Nanobody variants against adenosylcobinamide kinase

The surface this nanobody covers on adenosylcobinamide kinase, from Eubacteriales, consists of two helical stretches and the loop between them. It mixes hydrophobic side chains with charged ones, mostly acidic, and the loop exposes backbone groups for hydrogen bonding.

Target sequence: MILITGGSFQGKTEFAVMRFPERERIVHFEEQVRDWIREGLDPICQTERLVKEHPDSVVVIDEIGSGIVPMNQEERIWREAVGRAGCKIAESAVEVYRVMSGIGIRIK

Starting nanobody sequence: QLQLVESGGGLVQAGGSLRLSCTASGSSYLMGWFRQGPGKEREFVAYINLGSGRTYYADSVKGRFTISRDNAKNTLYLQMNSLKSEDTAVYYCAADTLSRIQRNVWGKGTRVTVSS

Computed backbone of the complex, before any changes:
Amino acid sequence: MILITGGSFQGKTEFAVMRFPERERIVHFEEQVRDWIREGLDPICQTERLVKEHPDSVVVIDEIGSGIVPMNQEERIWREAVGRAGCKIAESAVEVYRVMSGIGIRIK
Amino acid sequence: QLQLVESGGGLVQAGGSLRLSCTASGSSYLMGWFRQGPGKEREFVAYINLGSGRTYYADSVKGRFTISRDNAKNTLYLQMNSLKSEDTAVYYCAADTLSRIQRNVWGKGTRVTVSS
């Protein structure tokens, strides 16, 4: 498993396609976490299942949670869940990248 | 079902120019070019985000190759200038699927041979 993270609109998906063109990509993983929460599922359990079912995939996650906080309780729960799910993916990943302005930096 | 058809490959002398075309039969928002040289893995050449128009190039082709798009024809171009022998490869058009679980869709490839 490979994890790609970074801020919105930093070119994460393009980096994933350019660097790992033969792998399937799970894009907008932060939105998948939101869907699981809204479905009443445990995002960490679902993330562990995803790691088992897609061990060779590239997971792309927006870094969320910076900036001025206008968030309601749902957004705070979501932000925390994305952070924890991202850490769970990073533990299983053989490579982790942070992308900024289209430049990918390997951090694991 | 997205389909990609490349054309424009051929034999060209070093220092020459060639333009590749890729016609898409469906929608995508990330399209580009990869190449596979003799005995090598497929490598990135150029990409364009069709929404933003942002372009990306491999260091080995930067300044020599230009990716562009004709929106009316749903056609992606790769203009290749100042060609070198190391540019010899099969060139593949690639596009993403429009889904949360994505894989590249690949064309069949078009061969480019740069002679000295």

However plausible they look, all structures and binding effects here are computed, not measured. Numbering runs sequentially along each chain and follows no antibody scheme. Every edit is in the binder, and each step starts from the running best and is compared with it.

1. Serine 99 goes to tryptophan. Of the starting design and this variant, the better predicted binder is the starting design, by far. Ser99 only grazes target Val27, and with Trp99 the complex cannot be modelled reliably. There may be no room for an indole ring here, although no contacts are available to confirm that.

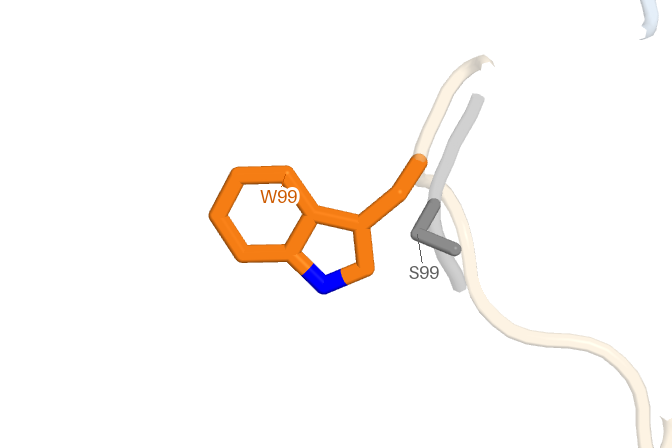
Serine 99 to tryptophan, with the old side chain gray and the new one orange; target residues, blue in close-ups, are too distant to appear here. Each close-up shows one of several predicted models, with close polar atoms joined by dashes; the text counts only contacts that most of the models share.

2. Tyrosine 56 goes to valine and arginine 103 to tyrosine. Think of the pair as a large downgrade to predicted binding. Tyr56 lies against target Glu14 and Met18, and Arg103 against target Glu24, whereas the variant has no trustworthy placement. Losing either the broad ring or the positive charge could matter, and this step cannot separate them.

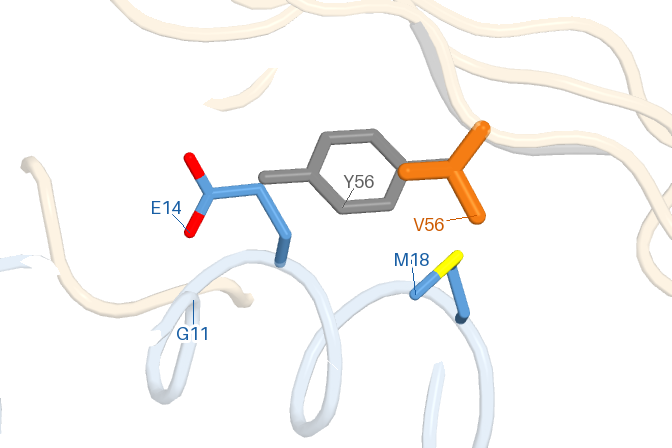
Tyrosine 56 to valine near target Gly11, Glu14 and Met18, with the variant laid onto the earlier design's pose.

3. Arginine 54 goes to asparagine. Carrying this edit, the modelled complex appears about as stable as the running best. Arg54 just brushes the target's Phe9, Ser101 and Gly102, and Asn54 makes no lasting contact. Such a marginal touch seems to contribute little, and the starting design stays.

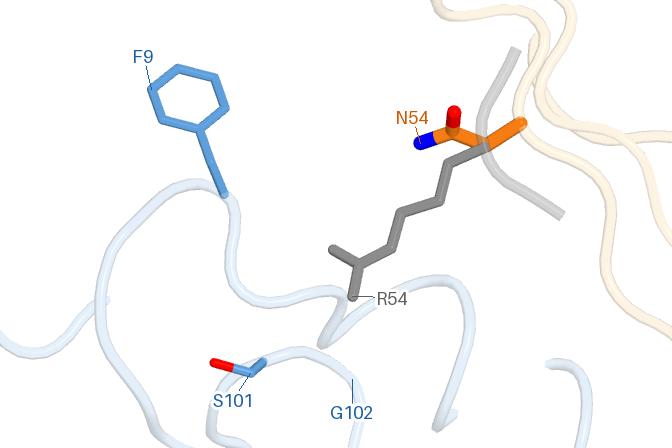
Arginine 54 to asparagine beside target Phe9, Ser101 and Gly102.

4. With aspartate 96 changed to proline, the binder is predicted to hold the target more tightly, and Pro96 is carried forward. Both residues only skim target Arg25, so the visible changes are elsewhere: binder Tyr29 now meets target Thr13, while binder Leu30 moves from that threonine to target Val17. Proline restricts the backbone, which may help seat the neighboring loop against the helix.

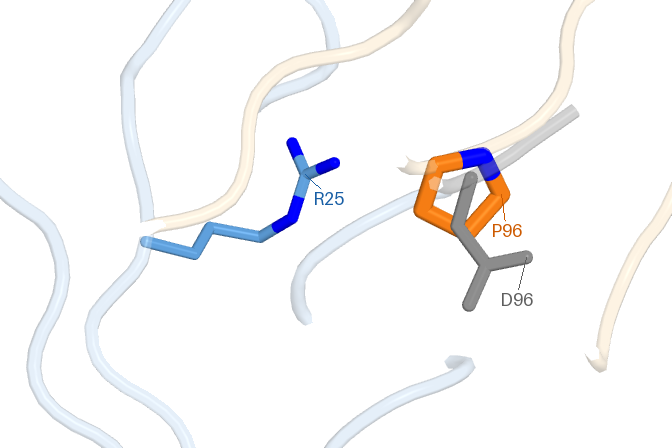
Aspartate 96 to proline next to target Arg25.

5. Arginine 103 goes to leucine. Between this variant and the running best, the prediction favors the running best. Leucine still touches target Glu24 but cannot form the salt bridge Arg103 now makes there. Binder Arg42 also loses its bridge to target Glu22, and other packing shifts. Weaker charge pairing with this acidic loop is a likely cost.

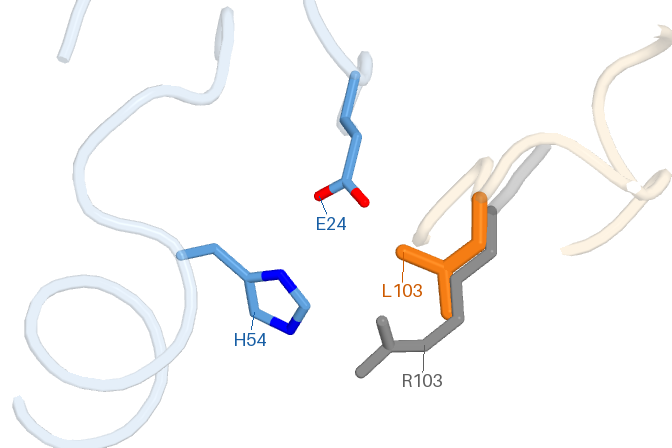
Arginine 103 to leucine near target Glu24 and His54, with the old binder laid onto the new pose.

6. Asparagine 104 goes to phenylalanine. Count this as a major setback for computed binding. Asn104 hydrogen bonds to target Arg25 and the backbone of target Pro21. The ring rests on target Val17 and Pro21 but can make neither bond, and packing along the helix rearranges. Hydrophobic contact seems a poor substitute for those polar links.

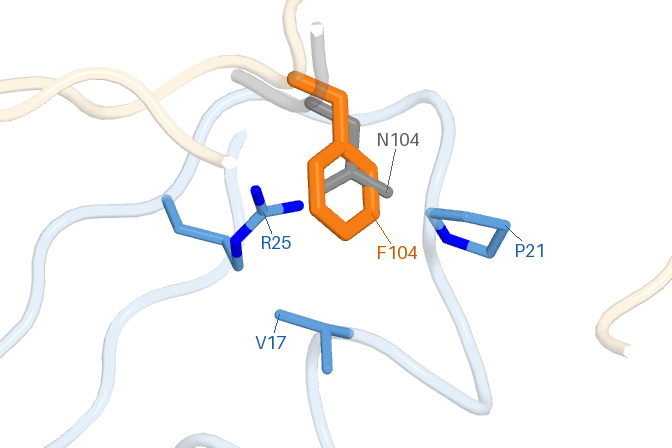
Asparagine 104 to phenylalanine among target Val17, Pro21 and Arg25.

7. Glutamine 102 goes to serine. The resulting complex is predicted to be more stable than the running best, so Ser102 is adopted. The backbone hydrogen bond with target Arg25 survives, while contact with target Val27 disappears, as does that between binder Tyr56 and target Met18. These losses do not explain the gain.

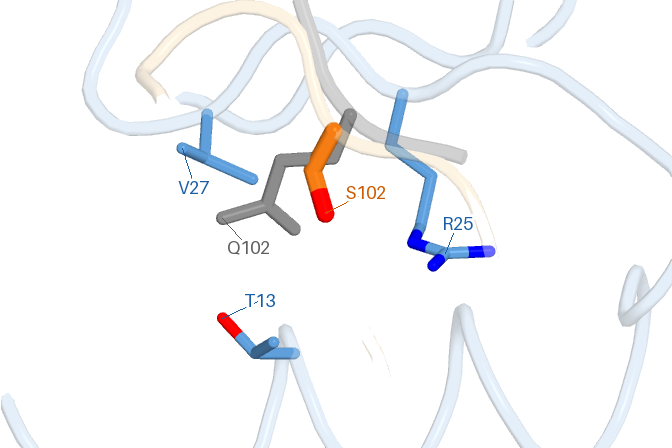
Glutamine 102 to serine with target Thr13, Arg25 and Val27.

8. With arginine 100 changed to serine, the binder is expected to bind less tightly. Both residues hydrogen bond through their backbone to target Val27, but only arginine reaches target Glu31 and forms a salt bridge with target Asp35. Its length and positive charge appear well suited to that acidic helix.

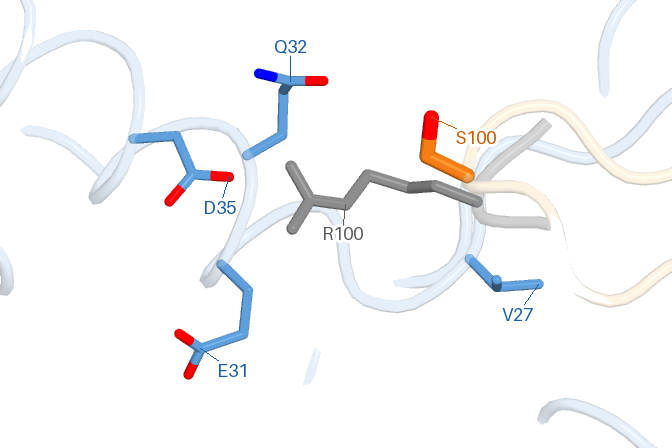
Arginine 100 to serine near target Val27, Glu31, Gln32 and Asp35.

9. Isoleucine 101 goes to glutamine. Of the variant and the running best, neither is clearly the better predicted binder. Ile101 rests against target Glu24, while Gln101 only grazes that residue and target Arg25, Ile26 and His54. The isoleucine contact looks dispensable, but with nothing gained, Ile101 stays.

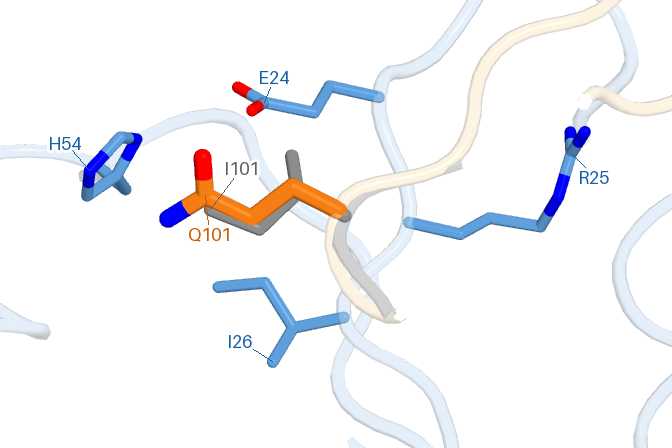
Isoleucine 101 to glutamine beside target Glu24, Arg25, Ile26 and His54.

10. Serine 102 goes to arginine. Think of this as a steep downgrade to modelled binding. Arg102 keeps the backbone bond to target Arg25 and adds contact with target Val27. However, binder Arg100 loses its backbone bond to that valine, and binder Pro96 loses a contact it has by now with target Val17. The long side chain may push the binding loop out of position.

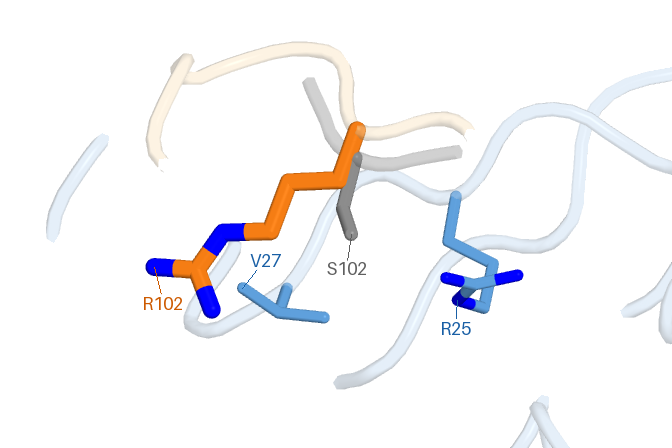
Serine 102 to arginine next to target Arg25 and Val27.

11. Arginine 100 goes to tryptophan and serine 102 to arginine. Carrying both, the computed complex appears less stable than the running best. Trp100 lies against target Ile26, Gln32 and Trp36, giving up the bridge to target Asp35 and the backbone bond to target Val27. Arg102 again touches that valine. The drop is smaller than with Arg102 alone, so the aromatic packing may partly compensate.

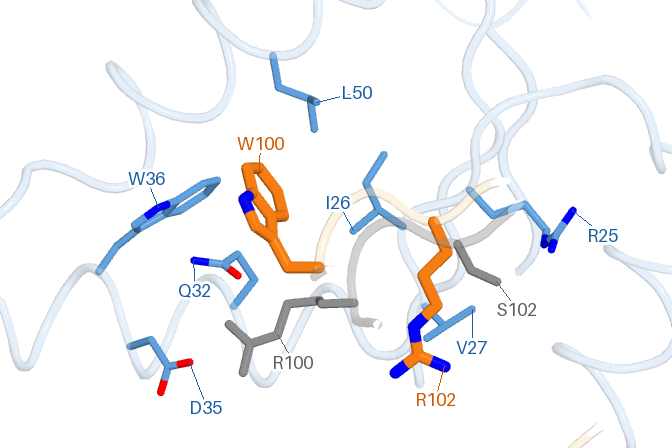
Arginine 100 to tryptophan and serine 102 to arginine, with target residues including Ile26, Val27, Gln32, Asp35 and Trp36.

12. With serine 102 changed to glutamine and asparagine 104 to threonine, the binder is predicted to bind more tightly, and both edits enter the running best. Gln102 regains contact with target Val27. Thr104 keeps asparagine's hydrogen bonds to target Arg25 and the target's Pro21 backbone. Its branched, less flexible side chain may hold them more steadily, but this step alone credits neither edit.

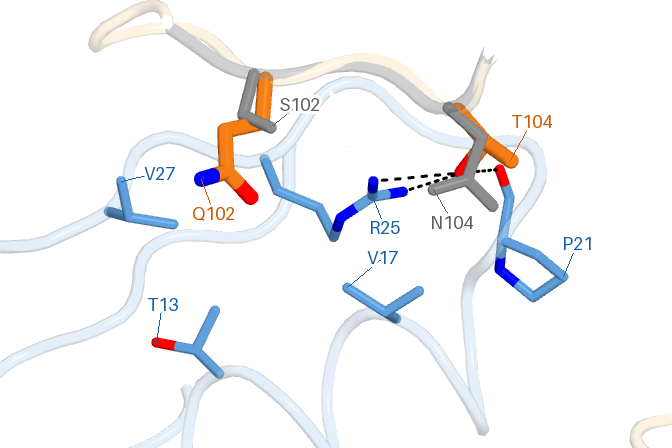
Serine 102 to glutamine and asparagine 104 to threonine near target Thr13, Val17, Pro21, Arg25 and Val27.

13. Isoleucine 101 goes to valine and glutamine 102 to lysine. Of the two designs, the running best is much the stronger predicted binder. Val101 preserves contact with target Glu24, and Lys102 adds packing against target Arg25. Yet binder Pro96 leaves target Val17, and binder Arg100 loses its backbone bond to target Val27. The resemblance to step 10 points toward lysine, though valine may contribute.

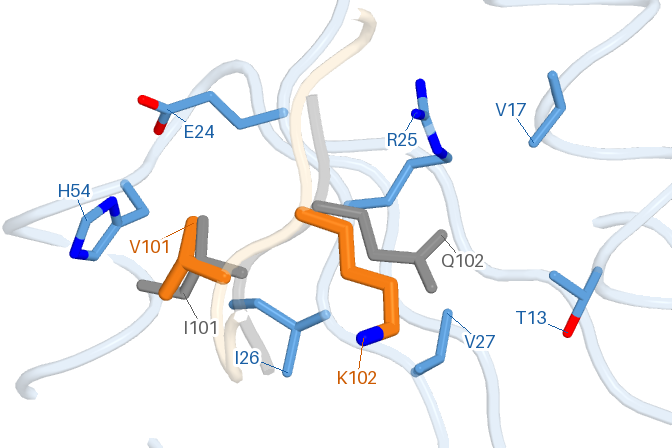
Isoleucine 101 to valine and glutamine 102 to lysine, with target residues including Val17, Glu24, Arg25 and Val27.

14. Asparagine 49 goes to lysine and isoleucine 101 to asparagine. Treat the pair as neutral for predicted binding; neither edit is kept. Lys49 replaces a hydrogen bond to target Glu14 with a salt bridge, Asn101 loses the packing against target Glu24, and binder Tyr56 regains target Met18. The effects may cancel, or each may be small.

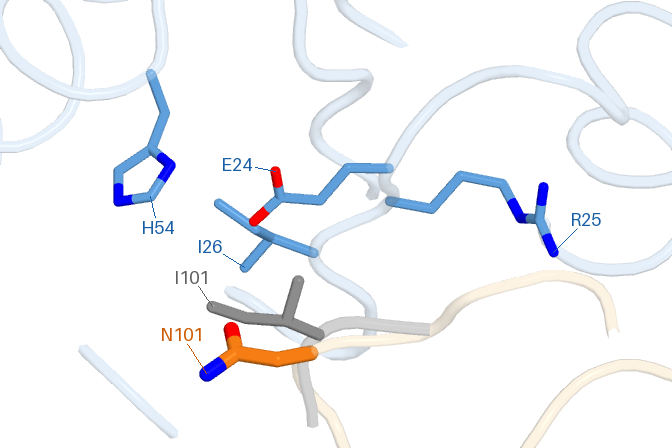
Isoleucine 101 to asparagine beside target Glu24, Arg25, Ile26 and His54.

15. Arginine 103 goes to glutamate. With this edit, the modelled complex looks less stable than the running best. The salt bridge to target Glu24 gives way to two negative charges close together. Taken with the leucine in step 5, this suggests that positive charge is what the position needs.

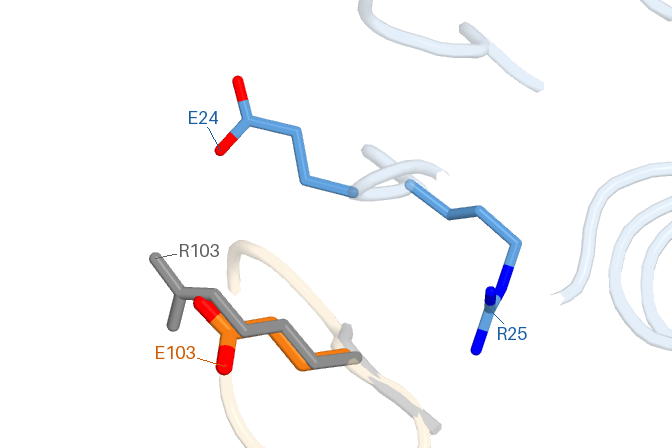
Arginine 103 to glutamate next to target Glu24 and Arg25.

16. With serine 99 changed to glycine, the binder is expected to grip the target more tightly, and Gly99 is carried forward. Either residue scarcely reaches target Val27, so the contacts offer no explanation. Glycine may allow a backbone turn that larger residues resist, which would also fit the tryptophan result in step 1.

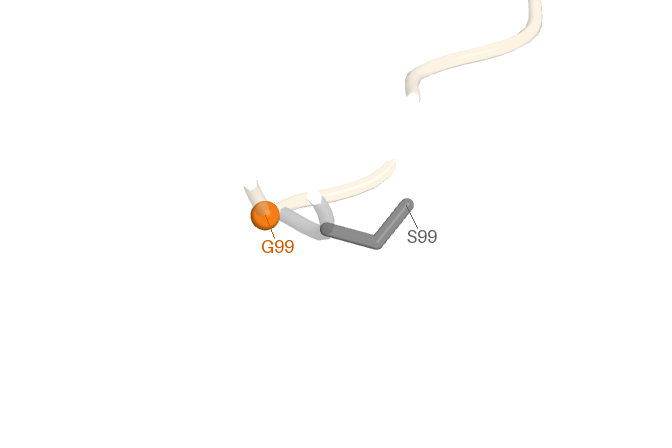
Serine 99 to glycine, with no target residue near enough to draw.

17. Glutamine 102 goes to tryptophan. Set against this variant, the running best is the better predicted binder by a wide margin. Trp102 keeps the backbone bond to target Arg25 and spreads over target Thr13, Arg25 and Val27, but binder Leu30 and Pro96 both lose target Val17. The bulky ring may wedge them away from the helix.

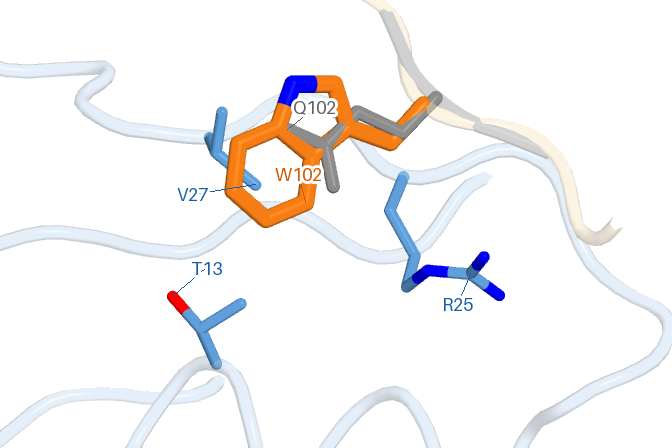
Glutamine 102 to tryptophan among target Thr13, Arg25 and Val27.

18. Threonine 104 goes to asparagine. Read this as a downgrade to computed binding. The hydrogen bonds to target Pro21 and Arg25 remain, but binder Pro96 loses target Val17. This isolates one edit from step 12 and supports threonine in its own right, perhaps because its shape allows both the bonds and the nearby packing.

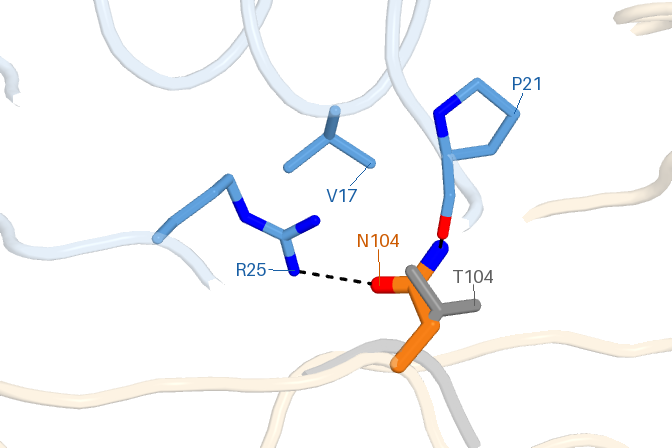
Threonine 104 to asparagine near target Val17, Pro21 and Arg25.

19. Proline 96 goes to aspartate and glutamine 102 to serine. Carrying these, the complex is predicted to be less stable than the running best. Asp96 trades contact with target Val17 for a salt bridge to target Arg25, and Ser102 loses target Val27. Binder Tyr29 leaves target Thr13, and binder Leu30 moves back onto it. That reverses the shift in step 4, hinting at the loss of proline, though the edits are not separated here.

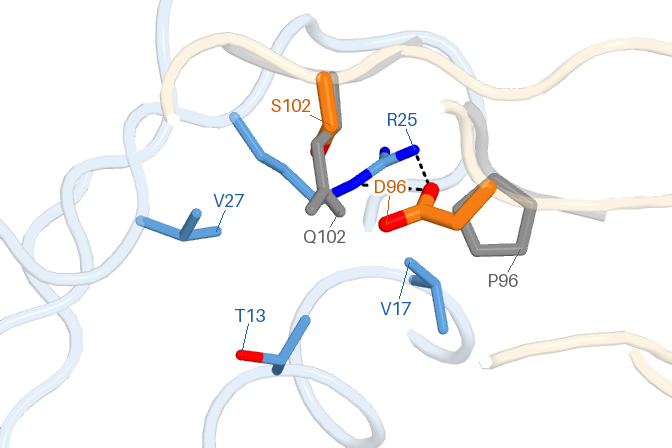
Proline 96 to aspartate and glutamine 102 to serine with target Thr13, Val17, Arg25 and Val27.

The best design in the series is the one from step 16, which ranks far above the start in predicted binding and has a confidently modelled interface. It carries aspartate 96 to proline, serine 99 to glycine and asparagine 104 to threonine, with position 102 back at glutamine.

Final nanobody sequence: QLQLVESGGGLVQAGGSLRLSCTASGSSYLMGWFRQGPGKEREFVAYINLGSGRTYYADSVKGRFTISRDNAKNTLYLQMNSLKSEDTAVYYCAAPTLGRIQRTVWGKGTRVTVSS

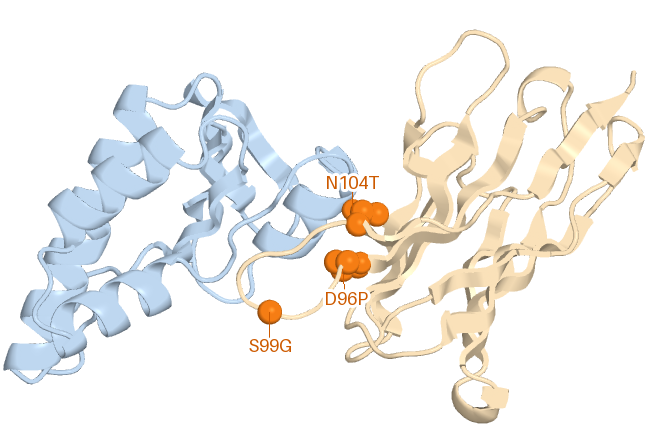
The whole final complex, with the target pale blue, the binder pale orange and the side chains that differ from the start as orange spheres.

For this target, the predictions favor a binder loop that pairs backbone to backbone, through positions 100 and 102, with target Val27 and Arg25. Around that pairing they favor arginine at 100 and 103, facing target Asp35 and Glu24, and a compact hydrogen-bonding side chain at 104, with threonine ahead of asparagine. Proline at 96 and glycine at 99 are preferred, probably for the loop shape they allow. Binder Tyr29, Leu30, Phe44, Tyr47, Asn49 and Pro96 cover the target helix from Thr13 to Met18, while binder Phe34 and Trp106 rest on target Pro21. Binder positions 54 and 101 appear tolerant of the polar replacements tried.

The predictions argue against bulky aromatics at 99 or 104 and against removing the positive charges at 100 and 103. At 102 they accept serine or glutamine and disfavor arginine, tryptophan and probably lysine. An added contact there appears to be a poor trade when it comes at the expense of the backbone pairing or the packing around target Val17.